# Editing a nanobody against RKP

The target is the E3 ubiquitin-protein ligase RKP of Arabidopsis thaliana.

Target sequence: KLHGDLDVSVSQREGISVVHHGVGPPIVGLEEFSICGDIRIVKPPLVLESLALFSSARANACIWKGKWMYEVALETSGIQQLGWATLACPFTDQKGVGDADDSYAFDGRRVSKWNKEAEPYGQSWVAGDVIGCCIDLNCDEIYFYRNGVSLGAAFTGIRKLGPGFGYYPAISLSQGERCELNFGAYPF

Starting nanobody, numbered sequentially along the chain: QVQLQESGGGLVQAGGSLRLSCTTSGFYFKHYAFSWFRQAPGEEREFVGAISWSGGETDYADSVKGRFTISRDNAKNTFYLQMNSLKTEDTAVYYCAAERGLEYYHSDEYDYWGQGTQVTVSS

Predicted complex (target, then binder):
Amino acid sequence: KLHGDLDVSVSQREGISVVHHGVGPPIVGLEEFSICGDIRIVKPPLVLESLALFSSARANACIWKGKWMYEVALETSGIQQLGWATLACPFTDQKGVGDADDSYAFDGRRVSKWNKEAEPYGQSWVAGDVIGCCIDLNCDEIYFYRNGVSLGAAFTGIRKLGPGFGYYPAISLSQGERCELNFGAYPF
Amino acid sequence: QVQLQESGGGLVQAGGSLRLSCTTSGFYFKHYAFSWFRQAPGEEREFVGAISWSGGETDYADSVKGRFTISRDNAKNTFYLQMNSLKTEDTAVYYCAAERGLEYYHSDEYDYWGQGTQVTVSS
């Protein structure tokens, strides 16, 4: 849509009650042409495995206002960096989600949140966990959930972006890490 | 393009001290755990010590505990092995190794390795 409205099904799940200010296709998936590293993708459901030592990807939709949540079902329990990044956030073989100031990540293997620097946050994760990744641009906050239980606000005062320049769901995976992404195609 | 380079090796008399450095390039250093290993001629490579990605945990082989100290300096992208009270049995090629985010391994399963620096302890 011209106004950058995002996929309603994604924004309406898990307490995201308002679909408004984003850009993307009706059914959200990965932006496969911008993957850094080497990710094997199985769909449906959307399962990712990093074949490189470190790989990063972002969804093909973003928001700049309102609330949005997506979920990551962990198939492995190693190092993953789950969160939100702008389109311009650089992904390299060394830097992924949370490694630049315009990206934010939770890493449950190291029990840390990342925005350039690490700080203690959250709980350790295990295979089978479902991690909720929520951005609330009404309150300028990013939150994470583990198995439906809030881990608390990870980041506050996050930078708002204008129309057409929003935050994308984004993940980074260490080698052999696997997860299933749910951008709202099915309930949790 | 990632590299690990050891330095500071050399000849030293028993009872002496050396400080080894491992300088890294191309890494985003703060994500990595680092370890030192050594290999004497005709022997298998053995674990010496390790430091976690955060620097909050260290571990050492029993043979060096109390004599060697590992540390890291994130500002200089370098980690160190301070070797005190050296014995002739410490003679070996010392290697640094790195792995993203894990605390460390006692095995040689690391993703990246340096080329080694010789330490020779004379009696």
């Amino acid at each position: 849509k011209l106004h950058g409205d995002l996929d309603v099904s994604v924004s309406q799940r898990e307490g995201i009650s308002v679909v408004h200010h984003g850009v993307g296709p009706p059914i959200v998936g990965l932006e496969e042409f911008s993957i850094c590293g080497d990710i094997r993708i199985v769909k449906p459901p959307l399962v990712l495995e990093s074949l490189a030592l470190f790989s990063s990807a972002r969804a093909n939709a973003c928001i700049w206002k309102g609330k949005w949540m997506y979920e990551v079902a962990l198939e492995t329990s190693g190092i993953q960096q789950l969160g939100w990044a702008t389109l311009a956030c650089p992904f390299t073989d060394q830097k992924g989600v949370g490694d630049a100031d315009d990206s934010y990540a939770f890493d449950g293997r190291r029990v840390s949140k990342w925005n350039k620097e690490a700080e203690p946050y959250g709980q350790s994760w295990v295979a089978g966990d479902v991690i909720g990744c929520c951005i609330d641009l009404n309150c300028d906050e990013i939150y994470f959930y583990r198995n439906g239980v809030s881990l608390g606000a990870a980041f506050t005062g996050i930078r708002k972006l204008g129309p057409g320049f929003g935050y994308y769901p984004a993940i980074s995976l260490s080698q052999g890490e696997r997860c299933e992404l749910n951008f709202g195609a099915y309930p949790f | 393009q990632v590299q690990l380079q050891e330095s500071g090796g050399g000849l030293v008399q028993a009872g002496g001290s050396l400080r080894l450095s491992c300088t890294t390039s191309g890494f985003y250093f703060k994500h990595y755990a680092f370890s030192w290993f050594r290999q004497a001629p005709g022997e298998e490579r053995e674990f010496v010590g390790a430091i976690s990605w955060s620097g909050g945990e260290t571990d050492y082989a029993d043979s060096v505990k109390g004599r060697f100290t590992i540390s890291r300096d994130n500002a200089k992208n370098t980690f160190y092995l301070q070797m005190n009270s050296l014995k002739t049995e410490d003679t070996a090629v010392y290697y640094c190794a790195a792995e993203r985010g894990l605390e460390y391994y006692h095995s040689d399963e690391y993703d990246y390795w340096g080329q080694g620096t010789q330490v020779t302890v004379s009696s």

All structures and outcomes here are computed predictions, not laboratory measurements.

## CDR1, CDR3 and their supporting residues

Problem: In round 1, how does H31W/G101Y/L102Y compare in predicted affinity with the starting nanobody, our first template?

Solution: It falls far short. Binder H31 in CDR1 hydrogen-bonds to target D99 and R110 and rests against target W114, while G101 and L102 in CDR3 only graze the surface. With three bulkier side chains, the binder has no reliable placement. Crowding is plausible, but no single edit can be blamed.

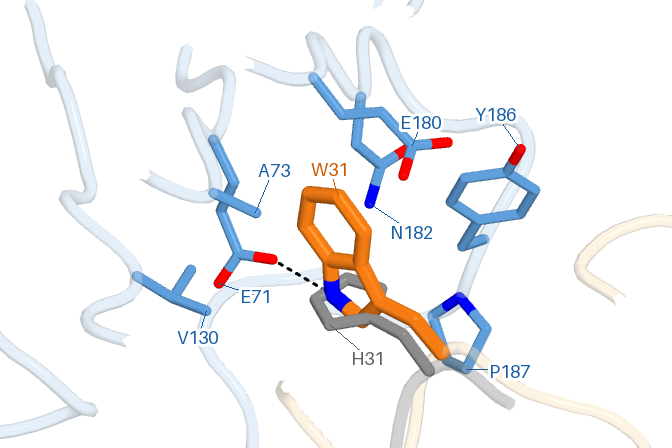
H31W, with the old binder overlaid on the new pose, showing the old side chain in gray, the new in orange and target residues including E71, E180 and Y186 in blue. Here and below, any dashes link polar atoms that lie close in one sampled model; a bond that most other predictions lack is treated as absent in the text.

Problem: Does F34M/D59Y/E99D, in round 2, reduce the binder's hold?

Solution: Yes, the predicted hold is reduced. None of these positions steadily touches RKP before or after, yet binder K30 loses its packing with target W114, and binder Y32 with target Q94. The edits may act indirectly, through loop shape.

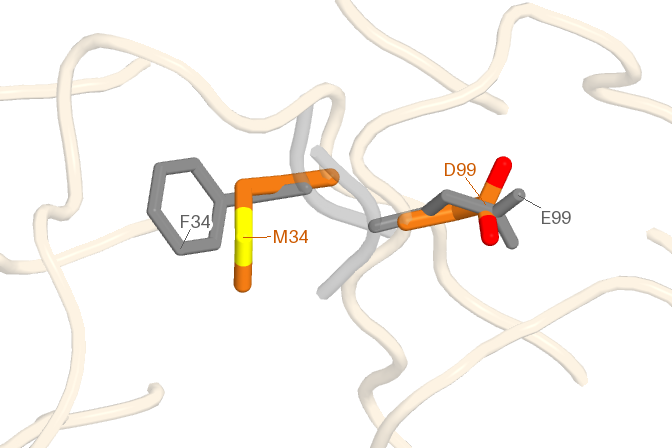
F34M and E99D, with no target residue near enough to draw.

Problem: Would Y28L/K30W/G101F help or hurt in round 3?

Solution: It hurts the modelled interaction badly. Binder Y28 lies against target Q94, K95 and D99, and binder K30 contacts target W114, the K116 backbone and, through a salt bridge, E117. The variant finds no dependable pose, perhaps because hydrophobic replacements cannot reproduce these polar interactions.

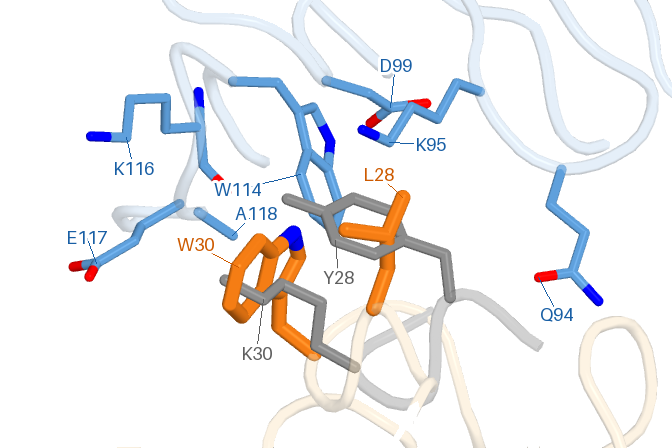
K30W and Y28L with target Q94, K95, D99, W114 and E117.

Problem: Gain, loss or no change from F34M/D59Y/E99D/G101D in round 4?

Solution: A slight predicted gain, and all four edits enter the template. Where glycine offered almost nothing, binder D101 meets target I79 and forms a salt bridge with target R109, although binder R100 loses its bridge to target D99. Only G101D separates this variant from round 2, so it earns the credit in this background, probably through charge pairing.

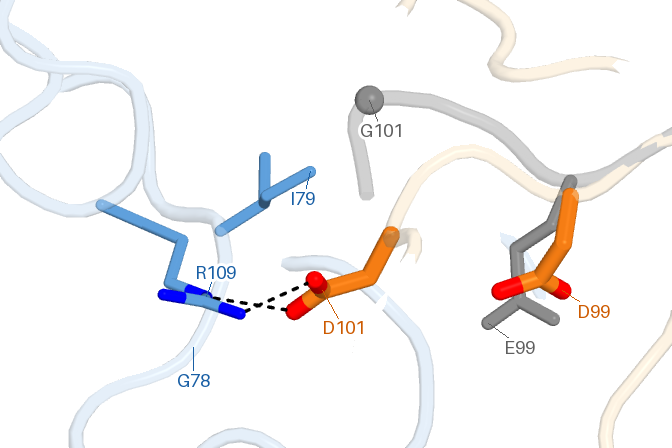
G101D and E99D with target G78, I79 and R109, the old binder overlaid on the new pose.

## Binder position 28 and the CDR3 loop

Problem: How does round 5's Y28E/D101G compare with the template?

Solution: It falls slightly short in predicted affinity. Binder E28 keeps the backbone hydrogen bond to target Q94 and stays against K95, but no longer touches target D99. Binder G101 gives up the bridge to target R109, which may account for the dip.

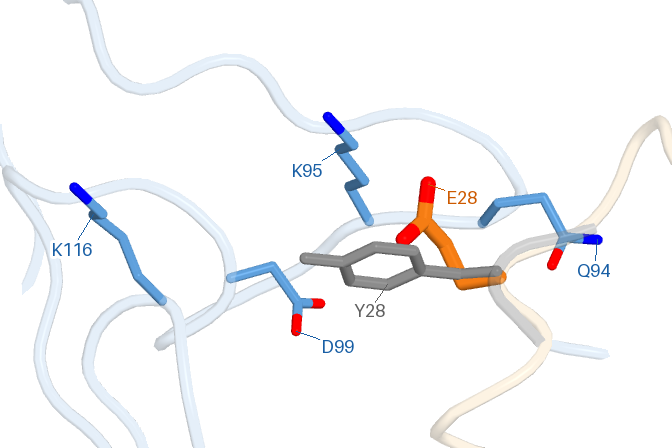
Y28E with target Q94, K95, D99 and K116.

Problem: Does Y28E/D101G/L102Y loosen the hold in round 6?

Solution: Yes, the computed hold is weaker. The bridge to target R109 is again missing. Binder Y102 now leans on that arginine, and binder R100 and Y112 gain hydrogen bonds to target Q81 and Q94, respectively. Even so, adding L102Y deepens the loss of round 5, which the contacts do not explain.

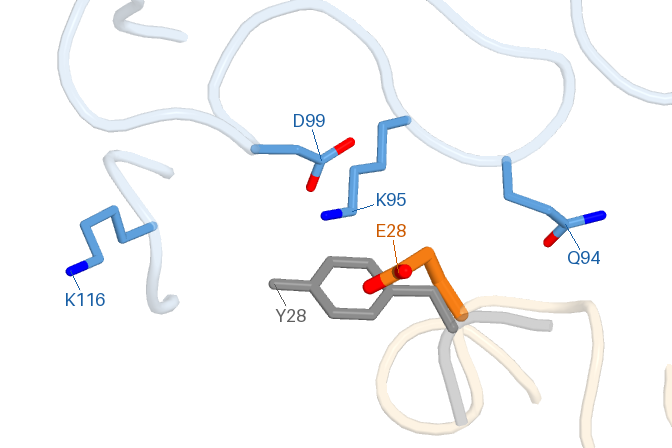
Y28E beside target Q94, K95, D99 and K116.

Problem: Would Y28D/Y105T help or hurt in round 7?

Solution: Neither, really, by prediction, so the template stays. Binder D28 forms a salt bridge with target K95 but sits near the negative target D99. Binder K30 trades its bonds to target K116 and E117 for packing, and position 105 has no steady contact. Gains and costs may cancel.

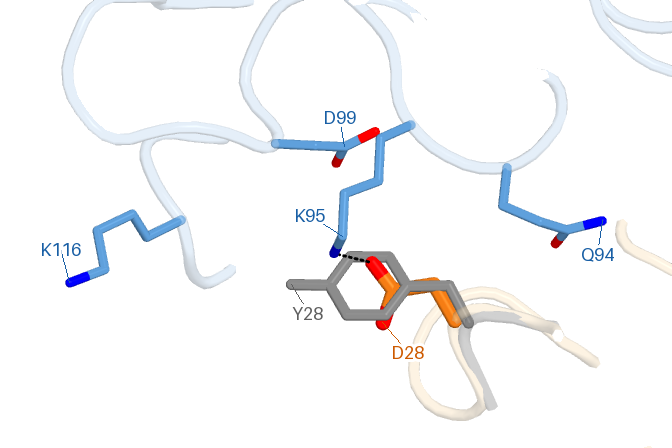
Y28D with target Q94, K95, D99 and K116.

Problem: Gain, loss or no change from Y105T/S107P/D108S in round 8?

Solution: Essentially no change is predicted, and the edits are not kept. These CDR3 positions make no lasting contact with RKP in either form, which may be why they tolerate replacement.

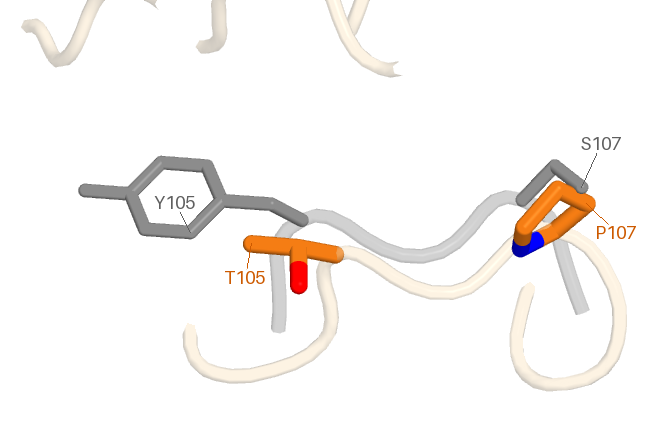
Y105T and S107P, with no target residue in drawing range.

Problem: How does R100I, in round 9, compare with the template?

Solution: It matches closely in predicted affinity and is not adopted. Binder R100 touches target F54 and hydrogen-bonds to the Q94 backbone, but lies near the positive target R110. Isoleucine instead contacts target I79, and its backbone bonds to R110. The pose shifts and binder Y28 takes over target F54, so the rearrangement seems to compensate.

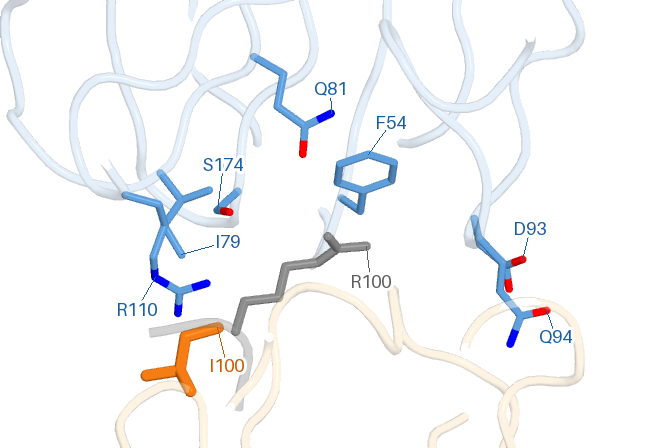
R100I with target F54, I79, Q81, Q94 and R110.

Problem: Does Y28D/H106S weaken the hold in round 10?

Solution: No, the predicted hold becomes slightly firmer, and both edits join the template. Binder D28 again exchanges aromatic packing for a bridge to target K95, while position 106 makes no steady contact. Unlike in round 7, binder K30 keeps its bonds to target K116 and E117. That may matter, though neither edit is tested alone.

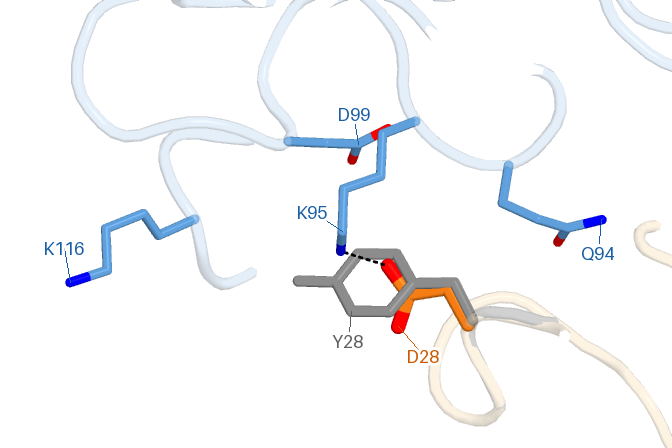
Y28D beside target Q94, K95, D99 and K116.

## In and around CDR1

Problem: Would M34F/S107P help or hurt in round 11?

Solution: It helps the modelled interaction, and both edits are carried forward. Neither position engages RKP directly, but binder D28 and Y32 settle against target Q94 as binder F27 withdraws. The restored phenylalanine may support CDR1, or proline may stiffen CDR3.

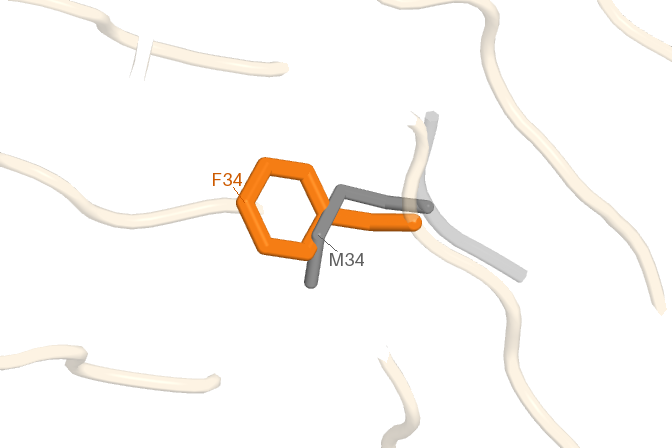
M34F, with no target residue close enough to show.

Problem: Gain, loss or no change from G26H/F27S/K30L/H31Y in round 12?

Solution: A large predicted loss. Binder G26 and F27 merely brush target Q94, but binder K30 rests on target W114 and E117, and binder H31 bonds to target D99 and R110. With all four replaced, no trustworthy pose emerges. Losing K30 and H31 is the likeliest cause, though it is not isolated.

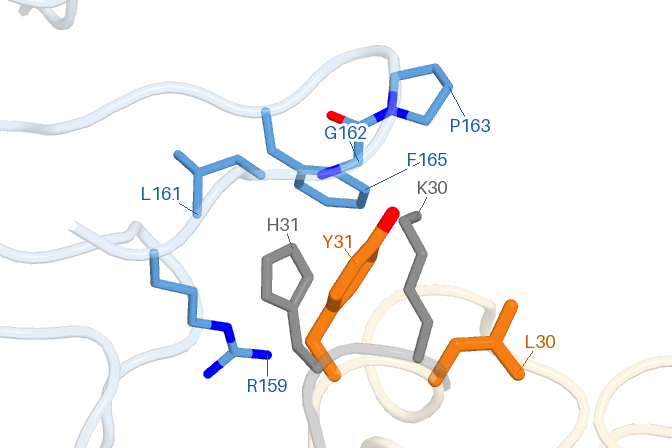
H31Y and K30L with target R159, L161, P163 and F165, the old binder overlaid on the new pose.

## CDR2 and CDR3

Problem: How does Y59D/D101G/Y105T/D108S compare with the template in round 13?

Solution: It outperforms the template in predicted affinity and replaces it. Binder G101 surrenders the bridge to target R109, and the other edited positions have no steady contacts. However, binder R100 recovers its hydrogen bond to target Q81 and its bridge to target D99, and binder D28 presses against target K95. These gains may outweigh the lost bridge, so the value of D101 appears to depend on its background.

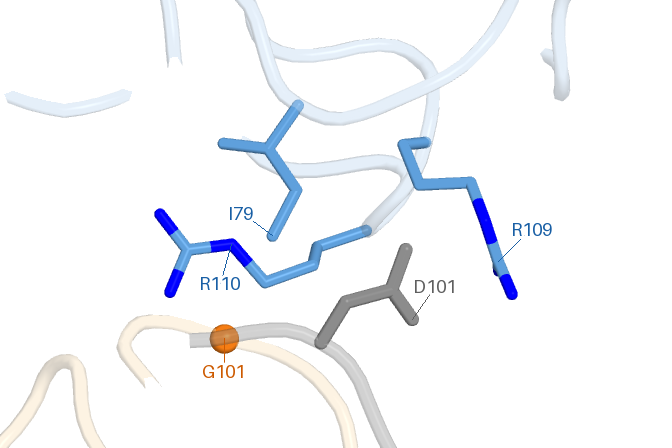
D101G with target I79, R109 and R110.

Problem: Does D59Y/A98T reduce the hold in round 14?

Solution: Yes, the predicted hold drops sharply. Neither site steadily contacts RKP, yet binder D28 and Y32 lose their packing with target K95 and Q94, respectively. A branched threonine at the base of CDR3 might disturb the neighboring loops, but D59Y could contribute too.

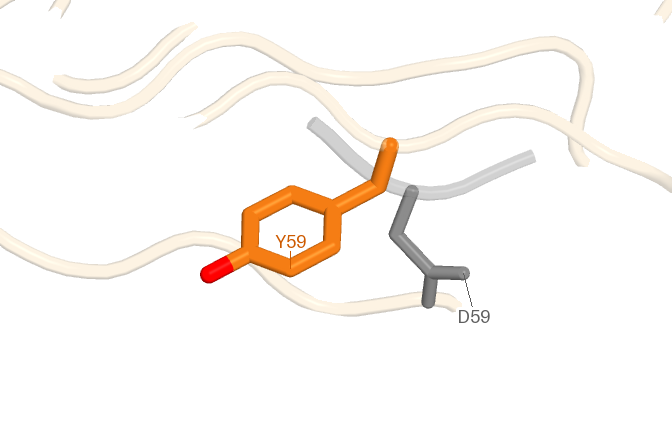
D59Y, with no target residue near enough to draw.

Problem: Would E103R help or hurt in round 15?

Solution: It hurts the computed interaction. Neither side chain has a regular target partner, so contacts offer no explanation. One possibility is that the added positive charge is unfavorable at a distance, given target R109 and R110.

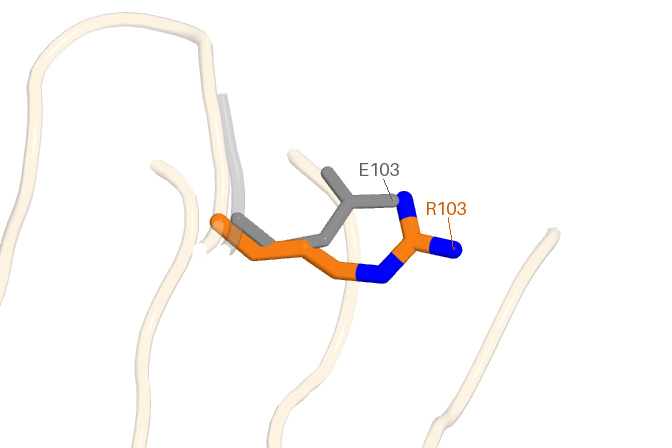
E103R, with no target residue in drawing range.

Problem: Gain, loss or no change from D59Y/E103Y in round 16?

Solution: A slight predicted loss. Two acids become tyrosines, with no lasting target contact before or after. The mild result suggests that D59Y alone does not account for the steep fall in round 14.

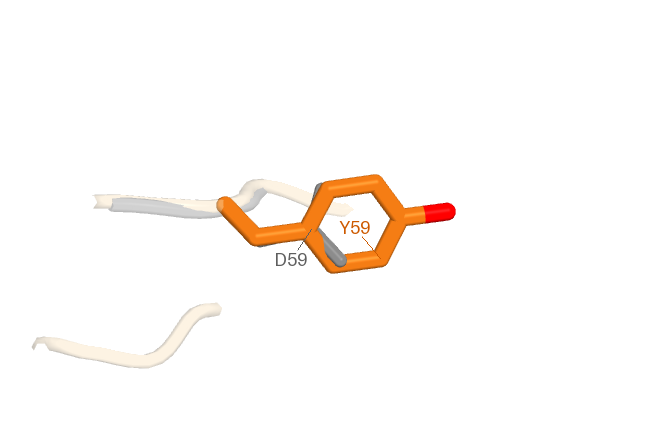
D59Y, with no target residue close enough to show.

Problem: How does E103Y/S108D/E109R compare with the template in round 17?

Solution: It falls slightly short in predicted affinity. None of these binder positions steadily meets RKP in either version. As in rounds 15 and 16, the binder loses net negative charge, a possible but unproven cause.

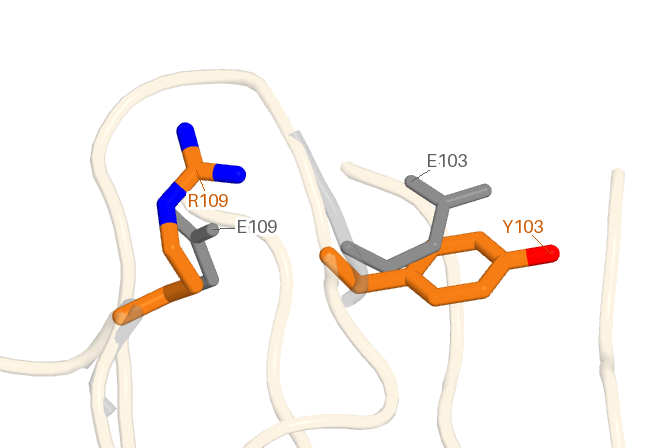
E103Y and E109R, with no target residue near enough to draw.

## The whole interface

The best design is the template from round 13, predicted to bind far better than the start and with a confidently modelled interface. It carries Y28D/E99D/Y105T/H106S/S107P/D108S, while positions 34, 59 and 101 have returned to their starting residues.

Final sequence: QVQLQESGGGLVQAGGSLRLSCTTSGFDFKHYAFSWFRQAPGEEREFVGAISWSGGETDYADSVKGRFTISRDNAKNTFYLQMNSLKTEDTAVYYCAADRGLEYTSPSEYDYWGQGTQVTVSS

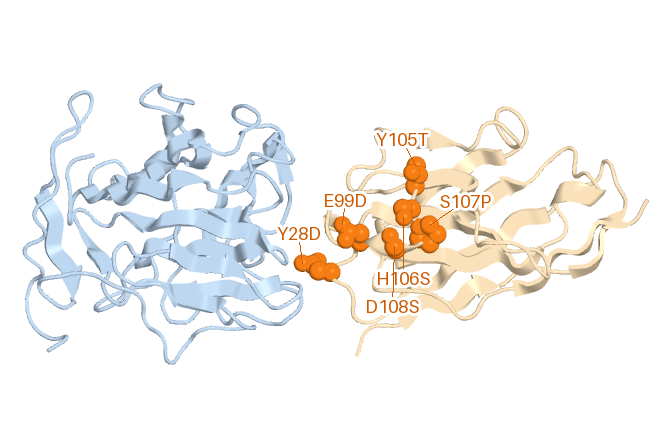
The final complex, with the target in pale blue, the binder in pale orange and side chains that differ from the start as orange spheres.

The predictions favor a polar CDR1. Binder H31 hydrogen-bonds to target D99 and R110, the long side chain of binder K30 lies along target W114 and E117, and binder Y32 bonds to target Q94. At binder position 28, aspartate pairs with target K95, although tyrosine serves about as well.

Around this core, the favored design sets aromatic W53 against target R110, W114 and A118, its L102 against target I79 and R109, and its D111 and Y112 against target L53. Binder R100 reaches target F54, Q81, Q94 and D99, though isoleucine is tolerated with a shifted pose. Binder position 101 suits glycine or, in some backgrounds, aspartate. Binder Y32, W53, D111 and Y112 are never edited, so their importance is inferred from contacts alone.

The predictions disfavor combinations that put bulky or hydrophobic residues at binder positions 30, 31 and 101, as well as tyrosine at 102, arginine at 103 and the pair D59Y/A98T. Most retained edits make no steady contact with RKP, which suggests that the favored changes are often those that help the loops present the contacts they already have.